User: The target is glutamate-rich protein GrpB from Bacillaceae: MHIYIYNSDEWRNNILFRDFLISHEWARKEYRELKERLAITYAFDRVSYTKAKAPFIRKILELARIQ

The starting design is a 94-residue minibinder: QNYFNASLILFAKKLSYFEPPLKNDPEFQNDLKNAKAFVKKLEKDPGSVSSSEVESAKLDLDFIADKALDAQLKLANGSPEAKKEFDVLKQKFQ

Folding the sequences together gives this model.
Amino acid sequence: MHIYIYNSDEWRNNILFRDFLISHEWARKEYRELKERLAITYAFDRVSYTKAKAPFIRKILELARIQ
Amino acid sequence: QNYFNASLILFAKKLSYFEPPLKNDPEFQNDLKNAKAFVKKLEKDPGSVSSSEVESAKLDLDFIADKALDAQLKLANGSPEAKKEFDVLKQKFQ
């Protein structure tokens, strides 16, 4: 099951996310602020930190696919 | 497990595209070196690594890619597309 998540789609999604943030200042600001909050909340818990970023990443990927 | 490992190996090999902005960052280079060494071990001897080691490596690779993204974003400046994007989003919320 998770094999399909980590195939070419994972790489493609990483590129789309990166390219969207490079092109959109508002998204960069939101991601930076999110990471700052999560670093305080999950200072010693990389798993929870990474999980908490997922909703934002999904939002950006949806916007990137529309454009 | 086999296709999962192959996907992880491919992802680690493609991380090299993110590496140039941090070429002279010793912490990043060490983290990248360790992740590549683990993936090489996984590729050559899958039986030598546990499922939890593979999951940990995924987390490390995601973190490395995000650090490289931060470096690339520091090079980025505002652009005319920021205005266009605001106008598009404004229409969607209206």
């Amino acid at each position: 099951m998770h094999i399909y998540i980590y195939n070419s789609d994972e790489w493609r999604n990483n590129i789309l996310f990166r390219d969207f943030l490079i092109s959109h200042e508002w998204a960069r600001k939101e991601y930076r602020e999110l990471k700052e909050r999560l670093a305080i909340t999950y200072a010693f818990d990389r798993v929870s930190y990474t999980k908490a970023k997922a909703p934002f990443i999904r939002k950006i990927l949806e916007l990137a696919r529309i454009q | 497990q086999n296709y999962f490992n192959a996907s992880l190996i491919l992802f680690a090999k493609k991380l090299s595209y993110f590496e140039p902005p941090l070429k002279n960052d010793p912490e990043f280079q060490n983290d990248l070196k360790n992740a590549k060494a683990f993936v090489k071990k996984l590729e050559k001897d899958p039986g030598s690594v546990s499922s939890s080691e593979v999951e940990s490596a995924k987390l490390d690779l995601d973190f490395i890619a995000d650090k490289a993204l931060d470096a690339q974003l520091k090079l980025a400046n505002g652009s005319p597309e920021a205005k266009k994007e605001f106008d598009v989003l404004k229409q969607k919320f209206q």

What is the site like?

Reply: It is mostly helical, mixing nonpolar target residues such as W11, F17, L21, I22 and V47 with the basic R18, K35, R46 and K53. Every structure and binding effect described here is computed, and none is an experimental measurement.

User: What does L89I do in binder helix 4?

Reply: Predicted affinity is about the same. The pose shifts, but neither side chain keeps a steady contact with the target. The start remains the running best.

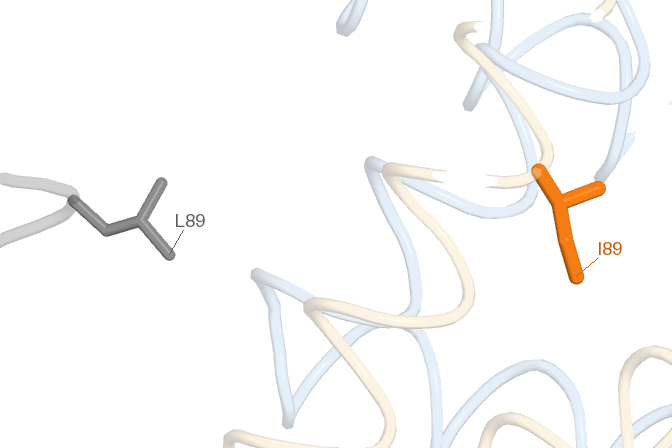
L89I, with the old binder overlaid on the new pose; close-ups show old side chains gray, new ones orange and any target residues blue. The close-ups each come from a single predicted structure, whose polar contacts are dashed; the text goes by what most predictions agree on, which may be fewer bonds.

User: And L89I/K92F, both in that helix?

Reply: The design is level by the score and is not kept. Neither position engages the target before or after. In a shifted pose, binder E27 and D31 gain salt bridges to target R46, while binder F11 and F18 lose some packing, possibly an even trade.

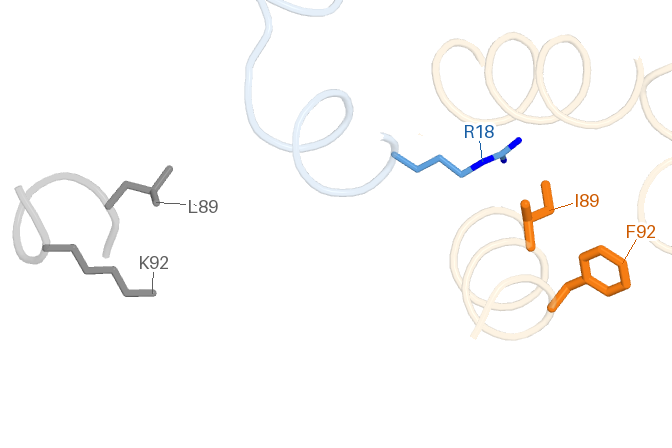
L89I/K92F with target R18, the old binder overlaid on the new pose.

User: What about Q29L in helix 2?

Reply: The modelled interface improves greatly, making this the running best. Neither glutamine nor leucine holds a target contact, so the effect is probably indirect. The binder repositions: its Q72 meets target R18 and its F93 meets target I15, while its F18 leaves target W11 and R18.

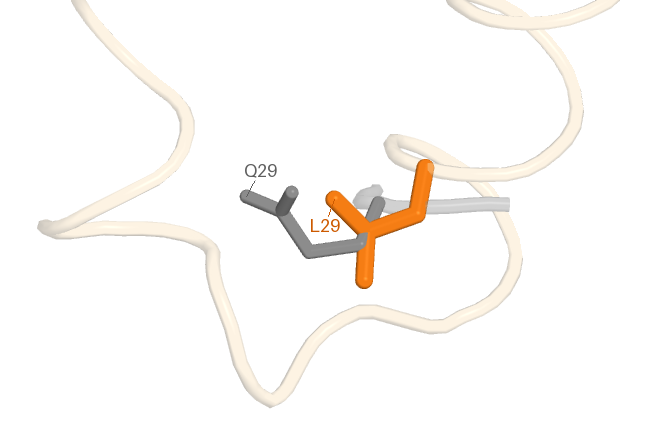
Q29L, with no target residue near enough to draw.

User: With Q29L carried forward, how does L8Y/L73Y fare?

Reply: It is far less likely to bind, by the model. Binder position 8 makes no steady contact either way. Binder L73 rests against target L21, I22 and R28, whereas tyrosine retains only R28. The pose moves, separating binder L69 from target F17 and binder Q72 from target R18. Tyrosine may fit this patch poorly, though the pair prevents assigning blame.

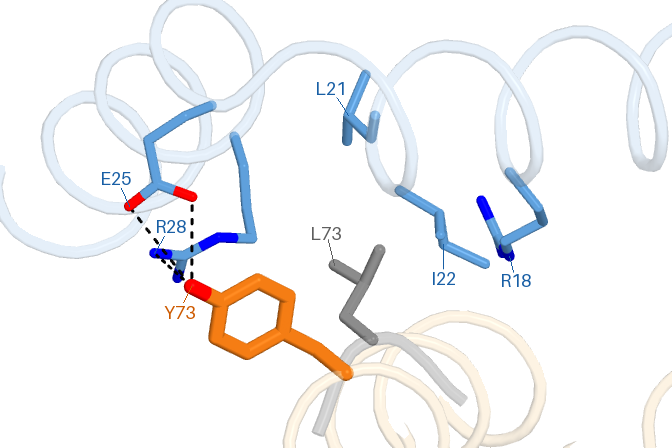
L73Y with target R18, L21, I22, E25 and R28.

User: What happens with F4V in helix 1?

Reply: Predicted affinity is much lower. The phenylalanine only grazes target Y6, and valine has no lasting contact. The pose shifts and binder S7 meets target N7, but these small differences hardly explain the loss.

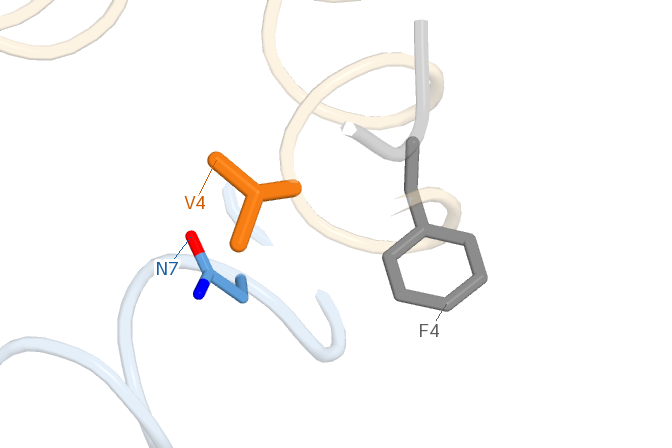
F4V with target N7, the old binder overlaid on the new pose.

User: And E55D/L59V in helix 3?

Reply: The design is about as likely to bind, by the model, so the running best stands. Binder position 55 stays off the interface. Binder L59 lies against target V47 and T50; valine touches target R46 instead, and binder D62 picks up T50. A smaller nonpolar residue seems tolerable here.

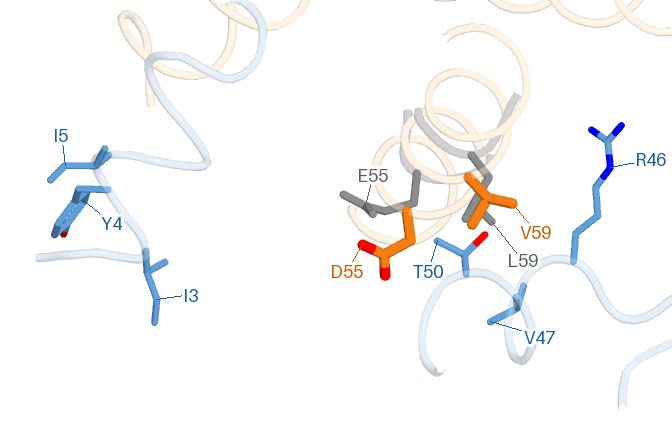
E55D/L59V with target residues including R46, V47 and T50.

User: What does K58R do in the same helix?

Reply: It is far inferior by the score. Lysine leans on target Y6, while arginine finds no stable partner. Both are positive, so the broader guanidinium group may be the difficulty.

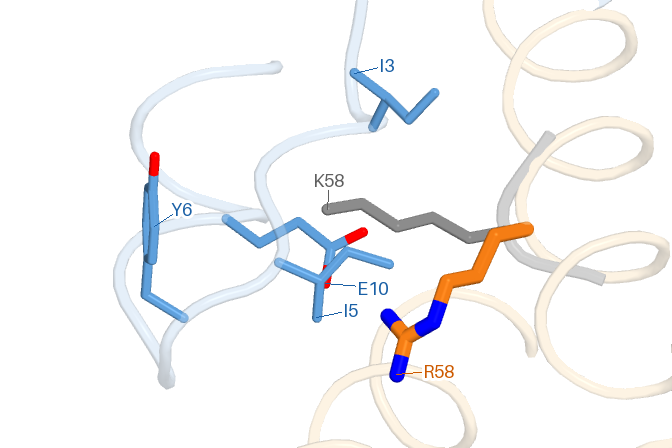
K58R with target I3, I5, Y6 and E10.

User: How about L73F alone?

Reply: The modelled interface deteriorates sharply. Leucine fits against target L21, I22 and R28, but the phenylalanine design cannot be placed reliably, leaving its contacts unknown. Together with the tyrosine design, this suggests that the patch accommodates aromatic rings poorly.

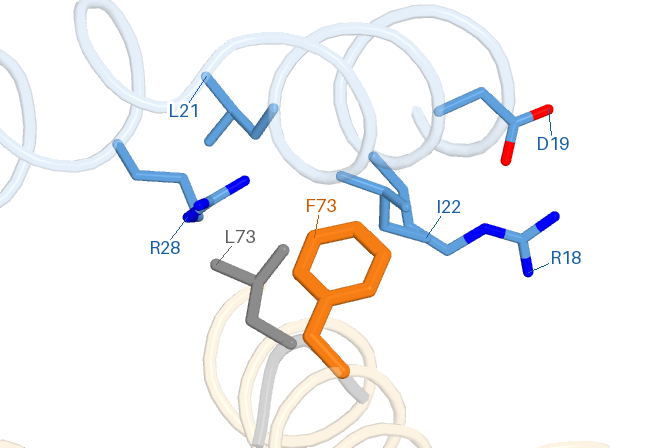
L73F overlaid on the earlier pose, with target R18, D19, L21, I22 and R28.

User: What comes of S7D/V54S, in helices 1 and 3?

Reply: Predicted affinity hardly changes, and neither mutation is kept. Binder S7 brushes target N7 and S8. Aspartate touches target S8 and D9 and hydrogen-bonds to the backbone of D9 and E10, though their negative charges may offset that gain. Binder position 54 remains out of contact. The shifted pose also adds a salt bridge from binder K58 to target E10 and parts binder F93 from target I15.

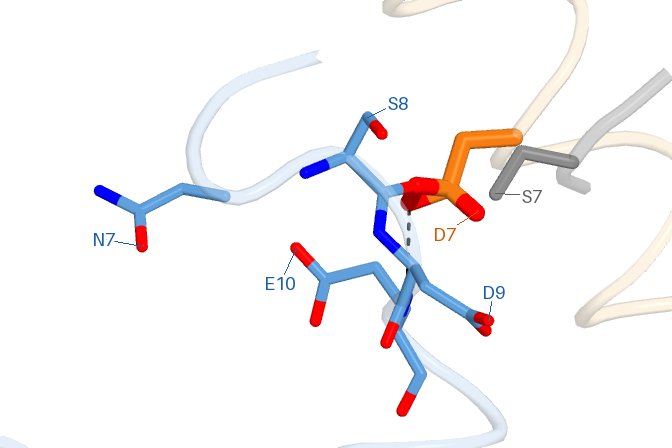
S7D with target N7, S8, D9 and E10.

User: And L8F/S16G in helix 1?

Reply: Predicted affinity is higher, and this becomes the running best. Neither position contacts the target steadily, before or after, but binder F4 now settles against target Y4. A subtle adjustment of helix 1 could be responsible; neither mutation can be credited alone.

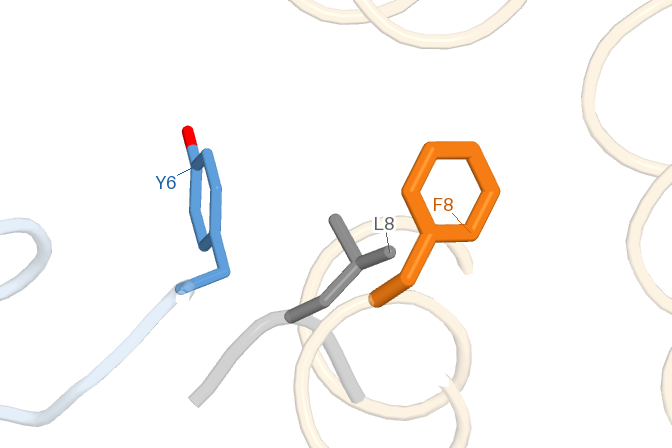
L8F with target Y6.

User: Building on L8F/S16G/Q29L, what does S7Q/L69F do?

Reply: The design is much less likely to bind, by the model. Binder S7 only skims target Y6; glutamine hydrogen-bonds to that residue's backbone and touches target I5. In helix 3, binder L69 nestles among target F17, R18 and Y31, while phenylalanine keeps just R18. Binder K14 also loses target W11, although binder D66 gains a salt bridge to target K53. Poor fit of the ring is plausible, but not isolated.

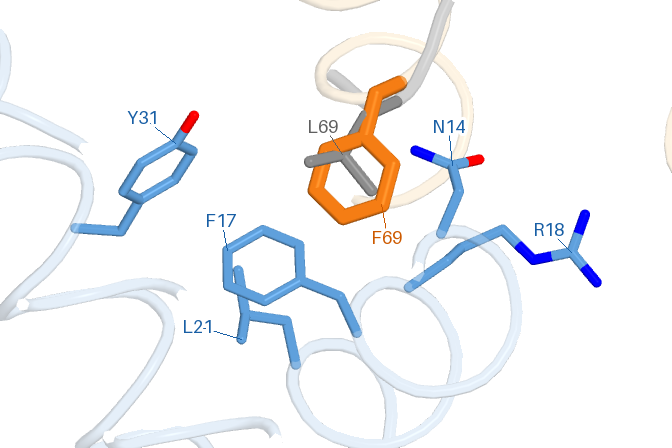
L69F with target N14, F17, R18, L21 and Y31.

User: What about I64A in helix 3?

Reply: By the score, it roughly ties with the running best, which stays. Neither residue has a steady target contact. Binder F4 loses target Y4, so that contact appears dispensable here.

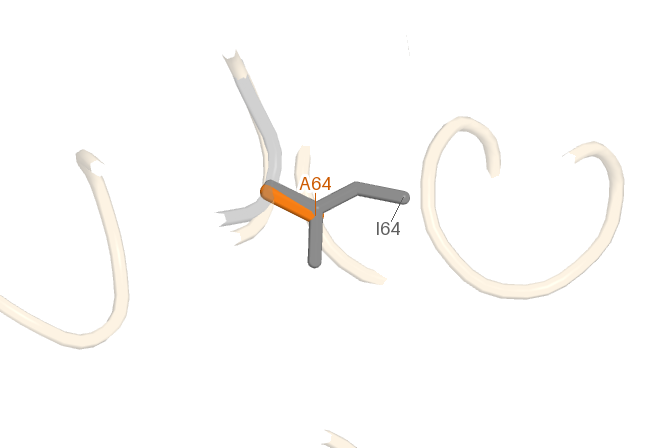
I64A, with no target residue near enough to draw.

User: How does E27N in helix 2 compare?

Reply: Predicted affinity is lower. Glutamate forms a salt bridge with target R46, which the shorter, neutral asparagine cannot replace. That probably accounts for the decline, though binder F4 also leaves target Y4.

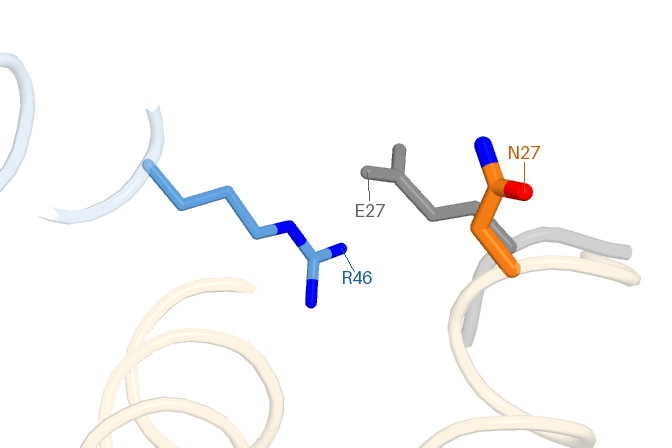
E27N with target R46.

User: And L59Q?

Reply: The modelled interface deteriorates greatly. Leucine sits against target R46, V47 and T50, which glutamine only brushes, and binder F93 loses its packing with target W11. A polar amide seems a poor match for the hydrocarbon parts of this patch.

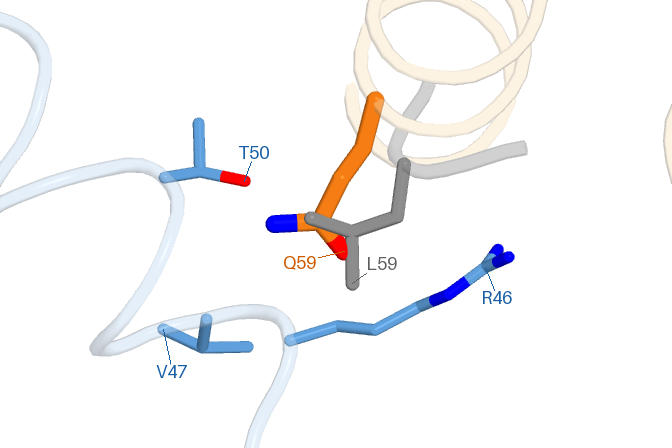
L59Q with target R46, V47 and T50.

User: What does L59D do?

Reply: It is inferior to the running best by the score. Of leucine's contacts, aspartate retains only a faint touch on target V47, again suggesting a need for nonpolar packing. Binder F4 loses target Y4, but binder Y3 and D62 gain target S8 and T50, respectively, and binder D66 pairs with target K53. These gains may explain why it suffers less than the glutamine design.

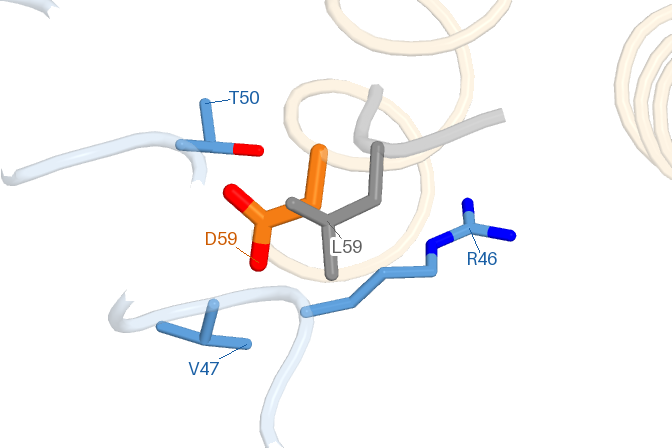
L59D with target R46, V47 and T50.

User: What about N24D/N77F, in a loop and helix 3?

Reply: Predicted affinity is essentially unchanged, so the pair is dropped. Binder position 24 has no steady contact in either form. Binder N77 hydrogen-bonds to target R28; phenylalanine instead lies against target I22 and R28, while binder L73 loses I22. One set of contacts seems to substitute for another.

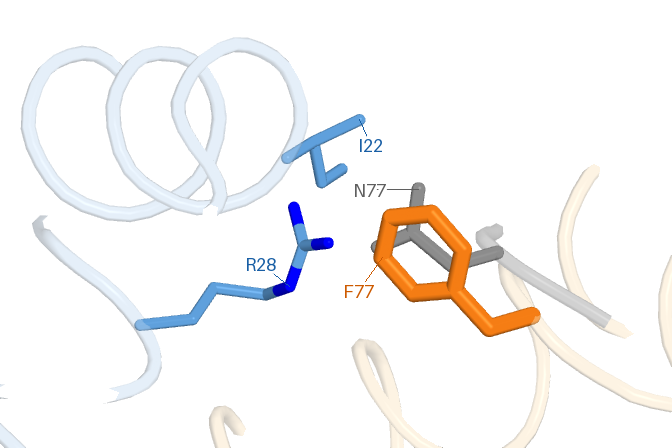
N77F with target I22 and R28.

User: Which design is best overall?

Reply: L8F/S16G/Q29L, with a confidently modelled interface and much higher predicted affinity than the start: QNYFNASFILFAKKLGYFEPPLKNDPEFLNDLKNAKAFVKKLEKDPGSVSSSEVESAKLDLDFIADKALDAQLKLANGSPEAKKEFDVLKQKFQ

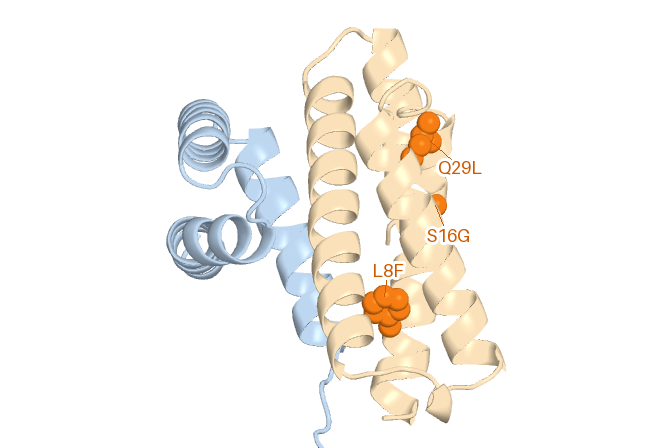
The final complex, with the target pale blue, the binder pale orange and side chains differing from the start as orange spheres.

User: What does this target want from a binder?

Reply: The predictions favor aliphatic side chains along binder helix 3: L59 against target R46, V47 and T50; L69 against target F17, R18 and Y31; and L73 against target L21, I22 and R28. They also favor acids facing the target's basic residues. Binder E27, D31 and D60 pair with target R46, binder D62 with target K53, and binder D66 and D70 with target K35, although only E27 is probed by mutation. Binder F11, K14 and F93 surround target W11, and binder F4 and K58, beside target Y4, are preferred over valine and arginine, respectively.

The predictions argue against polar residues at binder position 59, aromatic rings at 73 and possibly 69, and removing the charge at 27. All the retained mutations lack steady target contacts, so positions outside the interface also deserve attention, perhaps because they influence how the binder sits.